A proline at the start of a helix is the landmark of this site on the ATP-dependent Clp protease ATP-binding subunit from Phycisphaerae bacterium. A long loop leads up to it, and a second loop nearby carries a glutamate and a phenylalanine. Structures and binding outcomes alike were computed, and nothing was measured.

Target sequence: MQPQLTESVRKALDQAQAEARALNQEFVGTEHMVLALLKSHGCQVSRVLNMQHVDREAVRSDMLAVMPYSETAPVVTGALPMSPKAQRAINSAIVLSRSMHEPKVSTRILLLALLEEKSTAFVTALRQSGADVDALIAALSEKPTEPEP

Starting binder, an 81-residue minibinder: MRRYSREDEEFFERLFRLLRYAGLSEEEARKMVRKMRRNYDRYPRGFFQALFQHLAERIREGRERAKRFIRRFFQDLLDDD

The two are predicted to dock like this:
Amino acid sequence: MQPQLTESVRKALDQAQAEARALNQEFVGTEHMVLALLKSHGCQVSRVLNMQHVDREAVRSDMLAVMPYSETAPVVTGALPMSPKAQRAINSAIVLSRSMHEPKVSTRILLLALLEEKSTAFVTALRQSGADVDALIAALSEKPTEPEP
Amino acid sequence: MRRYSREDEEFFERLFRLLRYAGLSEEEARKMVRKMRRNYDRYPRGFFQALFQHLAERIREGRERAKRFIRRFFQDLLDDD
């Protein structure tokens, strides 16, 4: 049985595919998923990032500066596969949603799982922007009062 | 914590052989399989079978290109340590 993902998470995963393709990559990694979440709006992760005063544009820019890219597009038909680490992060998010007694994996829970997978470019970019990573993790861990689509 | 069936153990042996056939060294292939074994419970059911099929298709399309893809595809997992 396939886990329940919010519409916001499904959109973020589609965007992660686009992020990987824009870098001419052959698979979707954890950092492509982070890039997608940083562009998300009208969702739990966006509200937490706003409350924590995270400069999303600066964080995205710093991540892109150090992420792998290729000058030539790969020959890949259909959707790019997720790397083992990216798939592990999604499964961790499913486990987290169940332990938190939430019916679906939300964008907030997905970003929390991605931080647990130690997305290095993301954590480095957060610190360079002056963000308090521990405070962000604490905020992501709090059950929100508002659902997301 | 290990909760593998005999079928899971047979899968990991087949994965090791596939990686070796693609041209990865014994050291590389063992490290990749060990990381997946250690994290078995962190993957959804069916992921390993889909992974094996994807890698096999890549190898059929070109063994040397598949070897380079495999190294990059697993790199994030290997860098966890």

That proline is the target's Pro84. At the start, the binder's Tyr43, Phe47, Phe73 and Phe74 surrounded it, while binder residues Phe69, Arg72 and Phe73 lay against target Phe27. The binder's Arg58 formed a salt bridge with target Glu26. Every mutation below was made in the binder, on the best design so far.

## Trial 1: Position 43

Tyr43→Phe was predicted to underperform the starting design. Without its hydroxyl, this loop residue still lay against target Pro84 and Arg88, and it also reached Gln87. However, the binder shifted, and its Arg42 lost a salt bridge to target Glu117. The cost may have come from that rearrangement.

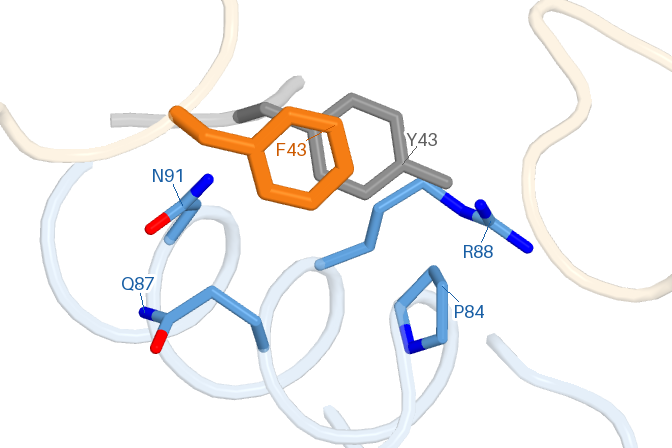
Tyr43→Phe beside target Pro84, Gln87 and Arg88, with the old side chain gray, the new one orange and target residues blue. Dashes in these pictures mark polar contacts in a single prediction; the text counts only contacts that most of the models share.

## Trial 2: Positions 42, 47, 69 and 73

Under Arg42→Ile + Phe47→Asp + Phe69→Leu + Phe73→Tyr, the modelled interaction was disfavoured. Ile42 gave up the salt bridge to target Glu117, and Asp47 left target Pro84 and only grazed Gln87. Leu69 kept its partners, while Tyr73 lost target Pro81 through Ser83 as the binder shifted. Thinner nonpolar cover around the prolines was a plausible cause, though no mutation was isolated.

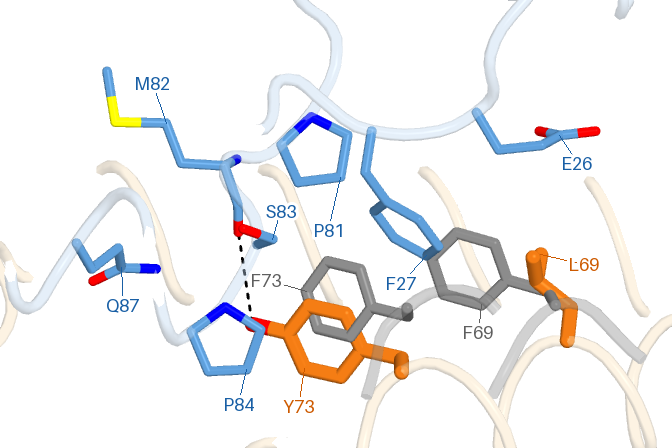
Phe73→Tyr and Phe69→Leu near target Glu26, Phe27, Pro81 and Pro84.

## Trial 3: Position 72

The predicted effect of Arg72→Glu on binding was a large reduction. In helix 4, the arginine had hydrogen-bonded to target Gln25 and rested on Phe27. The variant could not be placed reliably, so its contacts offered no explanation. This version of the binder may have depended on those arginine contacts.

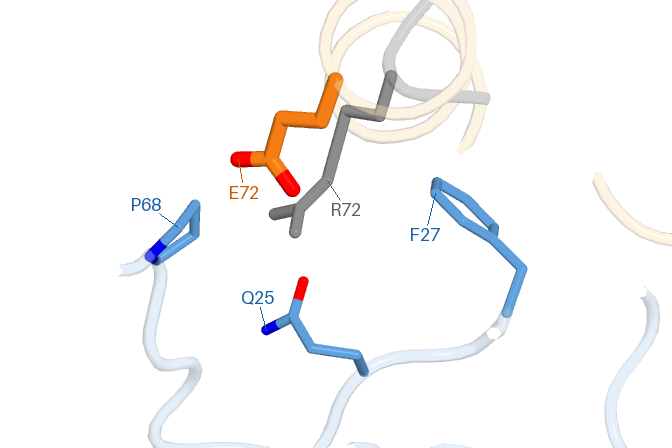
Arg72→Glu with target Gln25, Phe27 and Pro68.

## Trial 4: Positions 47, 61, 65 and 78

With Phe47→Tyr + Glu61→Ala + Arg65→Ala + Leu78→Pro, predicted affinity was higher, and all four mutations were carried forward. In helix 3, Tyr47 hydrogen-bonded to the backbone of target Met82 and Ser83, something phenylalanine's side chain cannot do. Ala61 and Pro78 met target Val75 and Arg88, respectively, where their predecessors had no stable contact. Position 65 stayed out of contact. The binder also shifted, so credit belonged to the set.

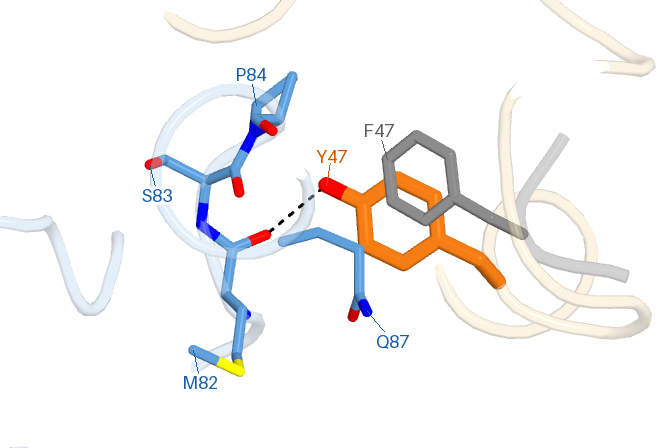
Phe47→Tyr beside target Met82, Ser83, Pro84 and Gln87.

## Trial 5: Position 44

Pro44→Lys fell behind the best design so far in the prediction. The proline had rested against target Gln87, whereas lysine found no lasting partner. Proline also restricts backbone motion, so the mutation may have loosened this binder loop.

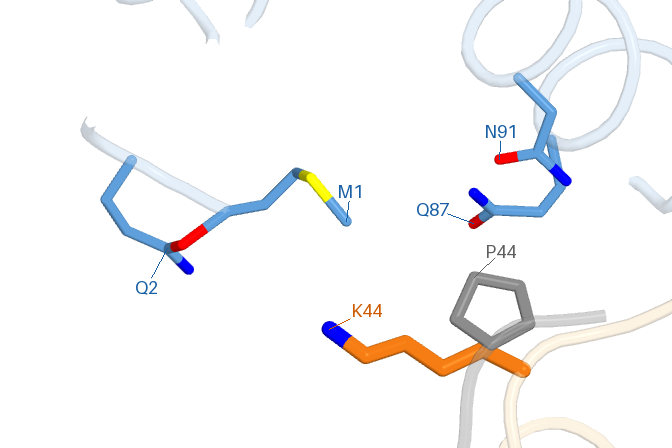
Pro44→Lys near target Gln87 and Asn91.

## Trial 6: Position 69

Under Phe69→Trp, binding was predicted to be disfavoured. Phenylalanine had bridged target Phe27 and Pro81; tryptophan kept Phe27 but exchanged Pro81 for Glu26. The binder's His54 also left target Pro81, and its Ala61 left target Val75. The larger ring apparently fitted less well between the target's loops.

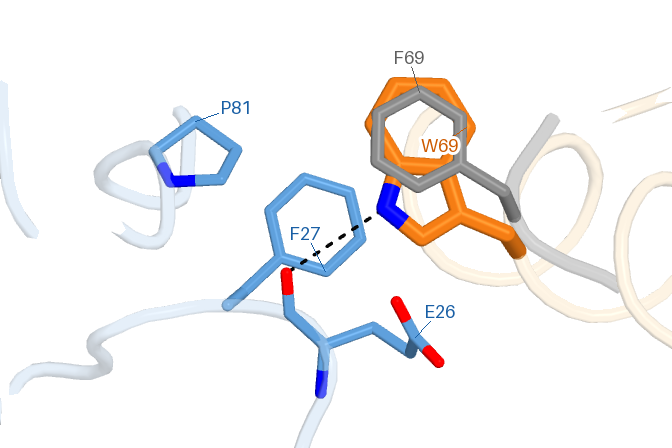
Phe69→Trp among target Glu26, Phe27 and Pro81.

## Trial 7: Positions 69 and 73

The computed effect of Phe69→Gln + Phe73→Met was a reduction in binding. Gln69 likewise traded target Pro81 for Glu26. Met73 retained target Phe27 and Pro84, but the binder's Asp76 lost hydrogen bonds to target Ser83 and the Lys85 backbone. Flexible chains may have supported this patch less well than flat rings.

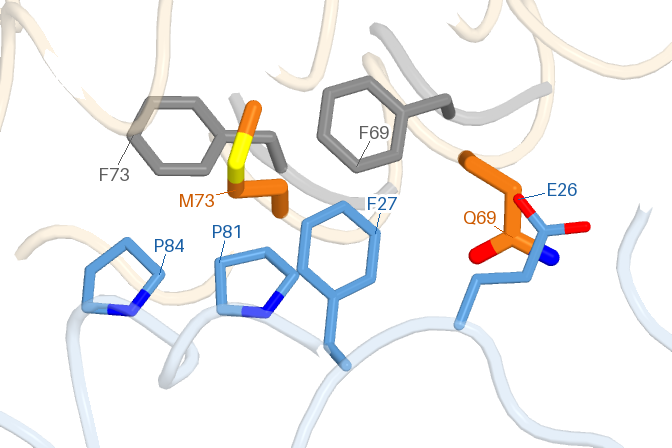
Phe69→Gln and Phe73→Met against target Glu26, Phe27, Pro81 and Pro84.

## Trial 8: Position 51

For Leu51→Ile, expected affinity rose, and the mutation was kept. Leucine had made no consistent target contact, but isoleucine reached target Pro81 from helix 3. These side chains have the same size and branch at different carbons, so shape probably mattered. The gain came despite lost contacts elsewhere, including the hydrogen bond from binder Asp76 to target Ser83.

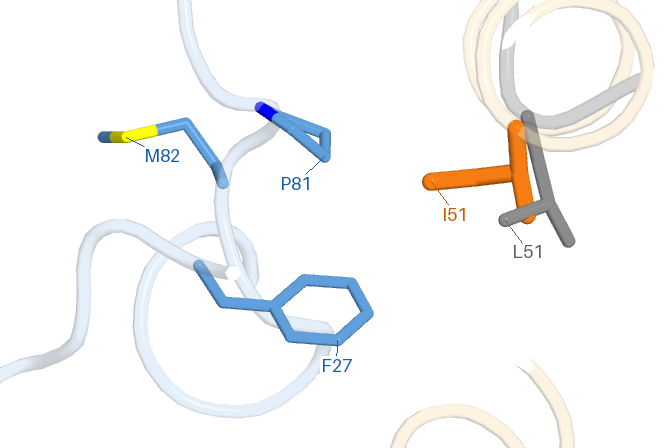
Leu51→Ile near target Phe27, Pro81 and Met82.

## Trial 9: Position 61

Ala61→Arg was predicted to fall far below the best design so far. Alanine had sat against target Val75, which arginine merely brushed. The binder's His54 and Phe69 both lost target Pro81, and its Glu57 lost a hydrogen bond to target Thr77. A long, charged side chain seemed poorly suited to this nonpolar spot.

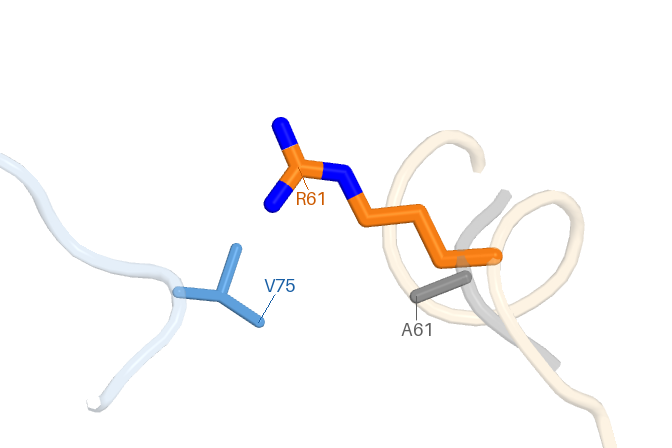
Ala61→Arg beside target Val75, with the old binder overlaid on the new pose.

## Trial 10: Position 61 again

Under Ala61→Leu, modelled binding was essentially unaffected, and alanine stayed. Leucine touched target Val75 just as alanine had. The position therefore had some room, suggesting that arginine's problem was charge or length, while extra nonpolar bulk added little.

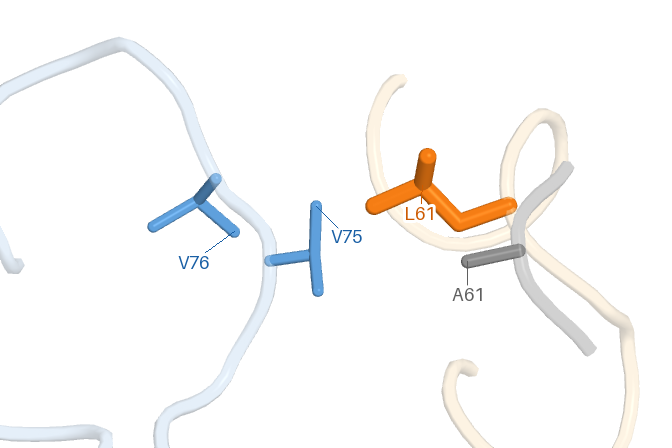
Ala61→Leu beside target Val75 and Val76.

## Trial 11: Positions 69, 72, 73 and 76

The effect of Phe69→Trp + Arg72→Ile + Phe73→Leu + Asp76→Glu on predicted binding was a steep reduction. Trp69 again lost target Pro81, Ile72 no longer reached target Phe27, and Leu73 kept its partners. Glu76 added a hydrogen bond to target Ser83 and packing against Lys85, but this did not rescue the set. Tryptophan had already been unfavourable alone and probably contributed.

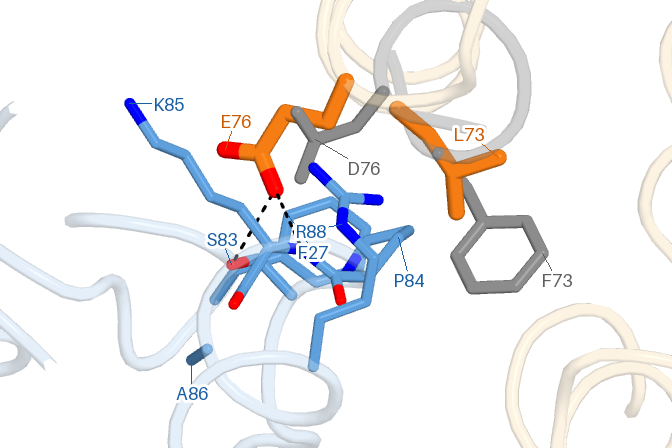
Asp76→Glu and Phe73→Leu near target Phe27, Ser83, Pro84 and Lys85.

## Trial 12: Positions 43, 50, 65 and 72

With Tyr43→Phe + Ala50→Asn + Ala65→Arg + Arg72→Glu, computed affinity was higher, and the whole set was retained. Alanine at 65 had no stable partner. The restored arginine formed a salt bridge with target Glu26, hydrogen-bonded to the target's Ala73 backbone and lay along its Val75. Phe43 kept its packing but lost a hydrogen bond to target Arg88, Asn50 just grazed target Pro81, and Glu72 still touched target Phe27.

Arg65 was the likeliest contributor, although it was not isolated and had made no lasting contact in the starting design. Both Tyr43→Phe and Arg72→Glu had been unfavourable alone, so context evidently mattered. By this stage, Arg72 had already lost its hydrogen bond to target Gln25, perhaps making it easier to replace.

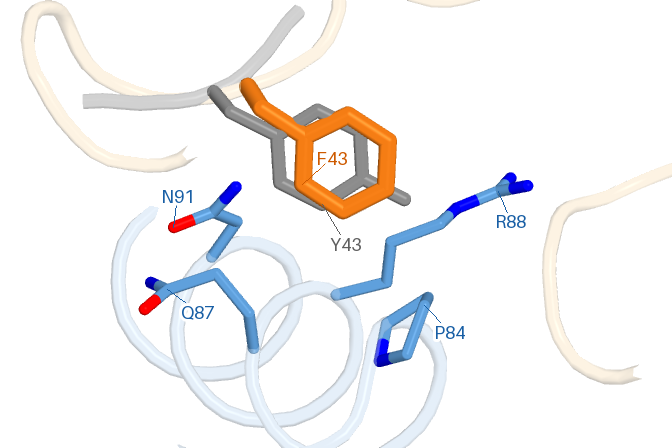
Tyr43→Phe with target Pro84, Gln87, Arg88 and Asn91.

## Trial 13: Positions 54 and 65

His54→Thr + Arg65→Lys was predicted to underperform the best design so far. Thr54 preserved contact with target Pro81, but Lys65 held none of arginine's contacts with target Glu26, Ala73 and Val75. Lysine keeps the charge but lacks the broad guanidinium group that can donate hydrogen bonds in several directions, which may explain the decline.

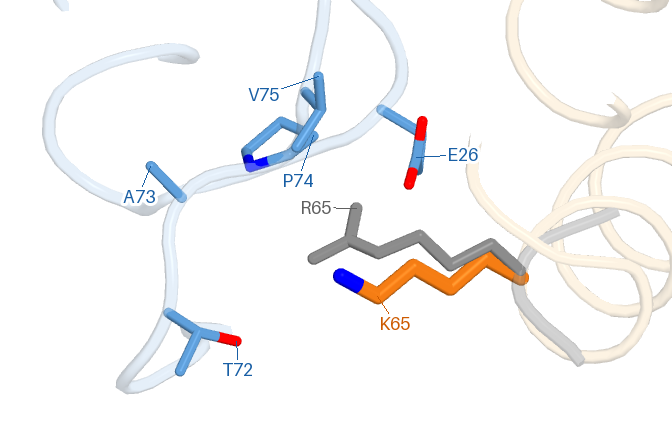
Arg65→Lys near target Glu26, Ala73 and Val75.

## Trial 14: Positions 43, 51, 58 and 77

Under Phe43→Gln + Ile51→Phe + Arg58→Lys + Leu77→Val, the predicted interaction was strongly disfavoured. Gln43 exchanged packing on target Pro84, Gln87 and Arg88 for a hydrogen bond to Asn91, and Phe51 lost target Pro81. Lys58 kept the salt bridge to target Glu26 and added a hydrogen bond to the Val75 backbone, while Val77 stayed on target Pro84. The new polar contacts apparently could not offset the lost packing.

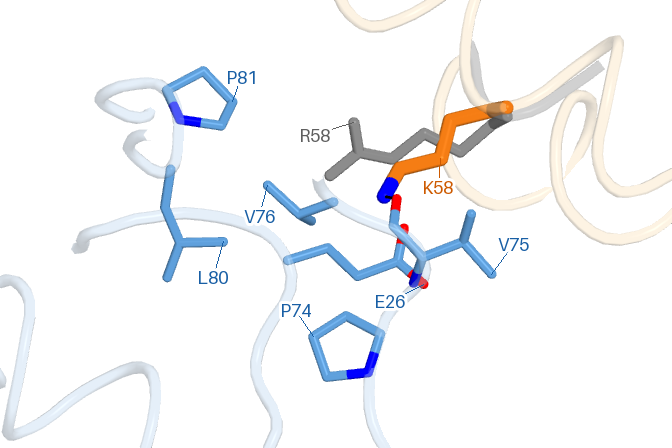
Arg58→Lys near target Glu26, Val75 and Val76.

## Trial 15: Positions 58, 68, 73 and 77

The modelled effect of Arg58→Lys + Arg68→Tyr + Phe73→Tyr + Leu77→Glu was a large reduction in binding. Locally, little looked harmful: Lys58 behaved as before, Tyr68 settled against target Glu26, Tyr73 kept its partners, and Glu77 gained a salt bridge to target Arg88. Elsewhere, the binder's Arg65 lost its bonds to target Glu26 and Ala73, and its Tyr47 lost the hydrogen bond to target Ser83. These indirect losses may have outweighed the additions.

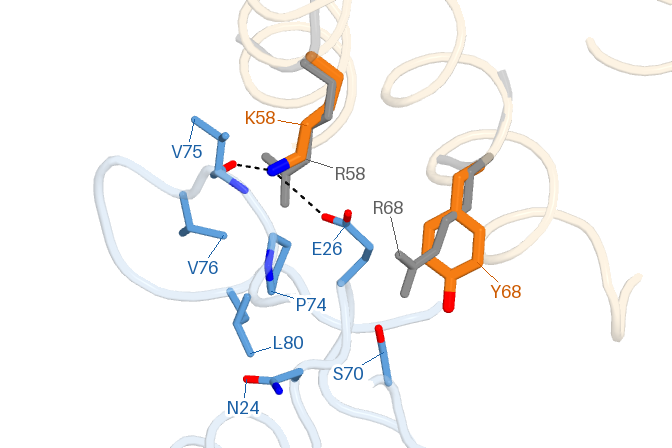
Arg58→Lys and Arg68→Tyr around target Asn24, Glu26 and Val75.

## Trial 16: Positions 43, 44, 58 and 65

For Phe43→Trp + Pro44→Ser + Arg58→Val + Arg65→Val, expected affinity was far lower. The valines abolished both salt bridges to target Glu26, Trp43 lost target Arg88, and Ser44 left target Gln87. The binder's Ile51 and Phe69 also came away from target Pro81. With losses across the interface, no single cause could be assigned.

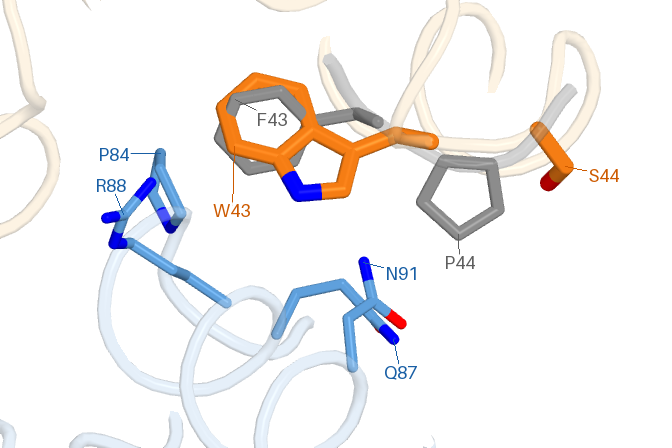
Phe43→Trp and Pro44→Ser near target Pro84, Gln87 and Arg88.

## Trial 17: Positions 15 and 57

Leu15→Phe + Glu57→Ile was predicted to outperform the best design so far, and both mutations were kept. In helix 3, position 57 exchanged a hydrogen bond to target Thr77 for packing against target Val76. Covering a valine may be worth more than a hydrogen bond that competes with water. Position 15, in helix 1, had no stable target contact in either form, though it could have acted through the binder's fold.

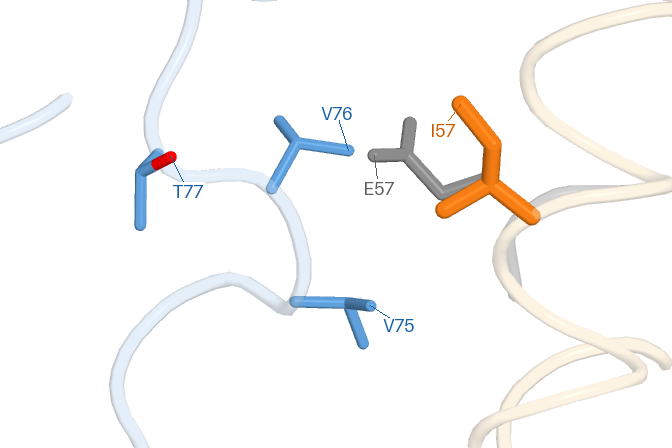
Glu57→Ile beside target Val75, Val76 and Thr77.

## What the target wants from a binder

Trial 17 gave the best design overall, with a confidently modelled interface and predicted binding far better than at the start.

Final binder: MRRYSREDEEFFERFFRLLRYAGLSEEEARKMVRKMRRNYDRFPRGYFQNIFQHLAIRIRAGRERAKRFIREFFQDLPDDD

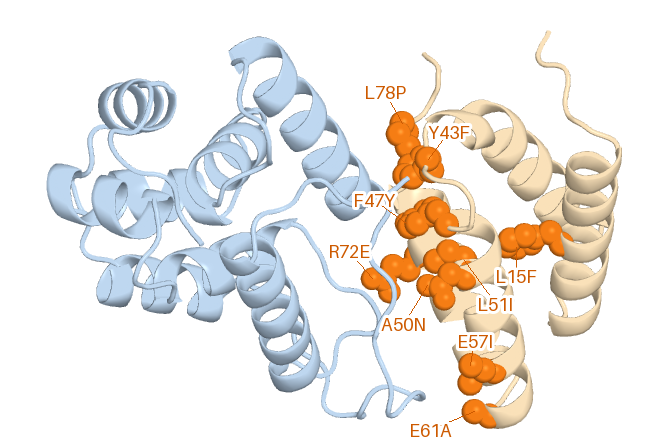
The final complex, with the target pale blue, the binder pale orange and side chains that differ from the start as orange spheres.

The predictions favoured well-fitted nonpolar cover along the target's long loop and the start of its helix. Binder residues Ile57 and Ala61 met target Val76 and Val75, with leucine equally acceptable at 61. The binder's Ile51, His54 and Phe69 gathered around target Pro81, while its Phe69 and Phe73 covered target Phe27. The binder's Phe43, Phe73 and Leu77 enclosed target Pro84, and its Pro44 rested on target Gln87.

The favoured polar groups had specific partners. Binder Tyr47 hydrogen-bonded to the backbone of target Met82 and Ser83, and binder Asp76 to that of target Lys85. The binder's Arg58 and Arg65 both paired with target Glu26. Many of these residues were tested only in combination, so their individual worth remained uncertain.

The predictions argued most directly against arginine at binder position 61, tryptophan at 69 and lysine at 44. Less directly, they discouraged replacing Arg65 or Phe73, or trading packing for new polar contacts. Positions 43 and 72 depended on context, so mutations there should be judged within the whole interface.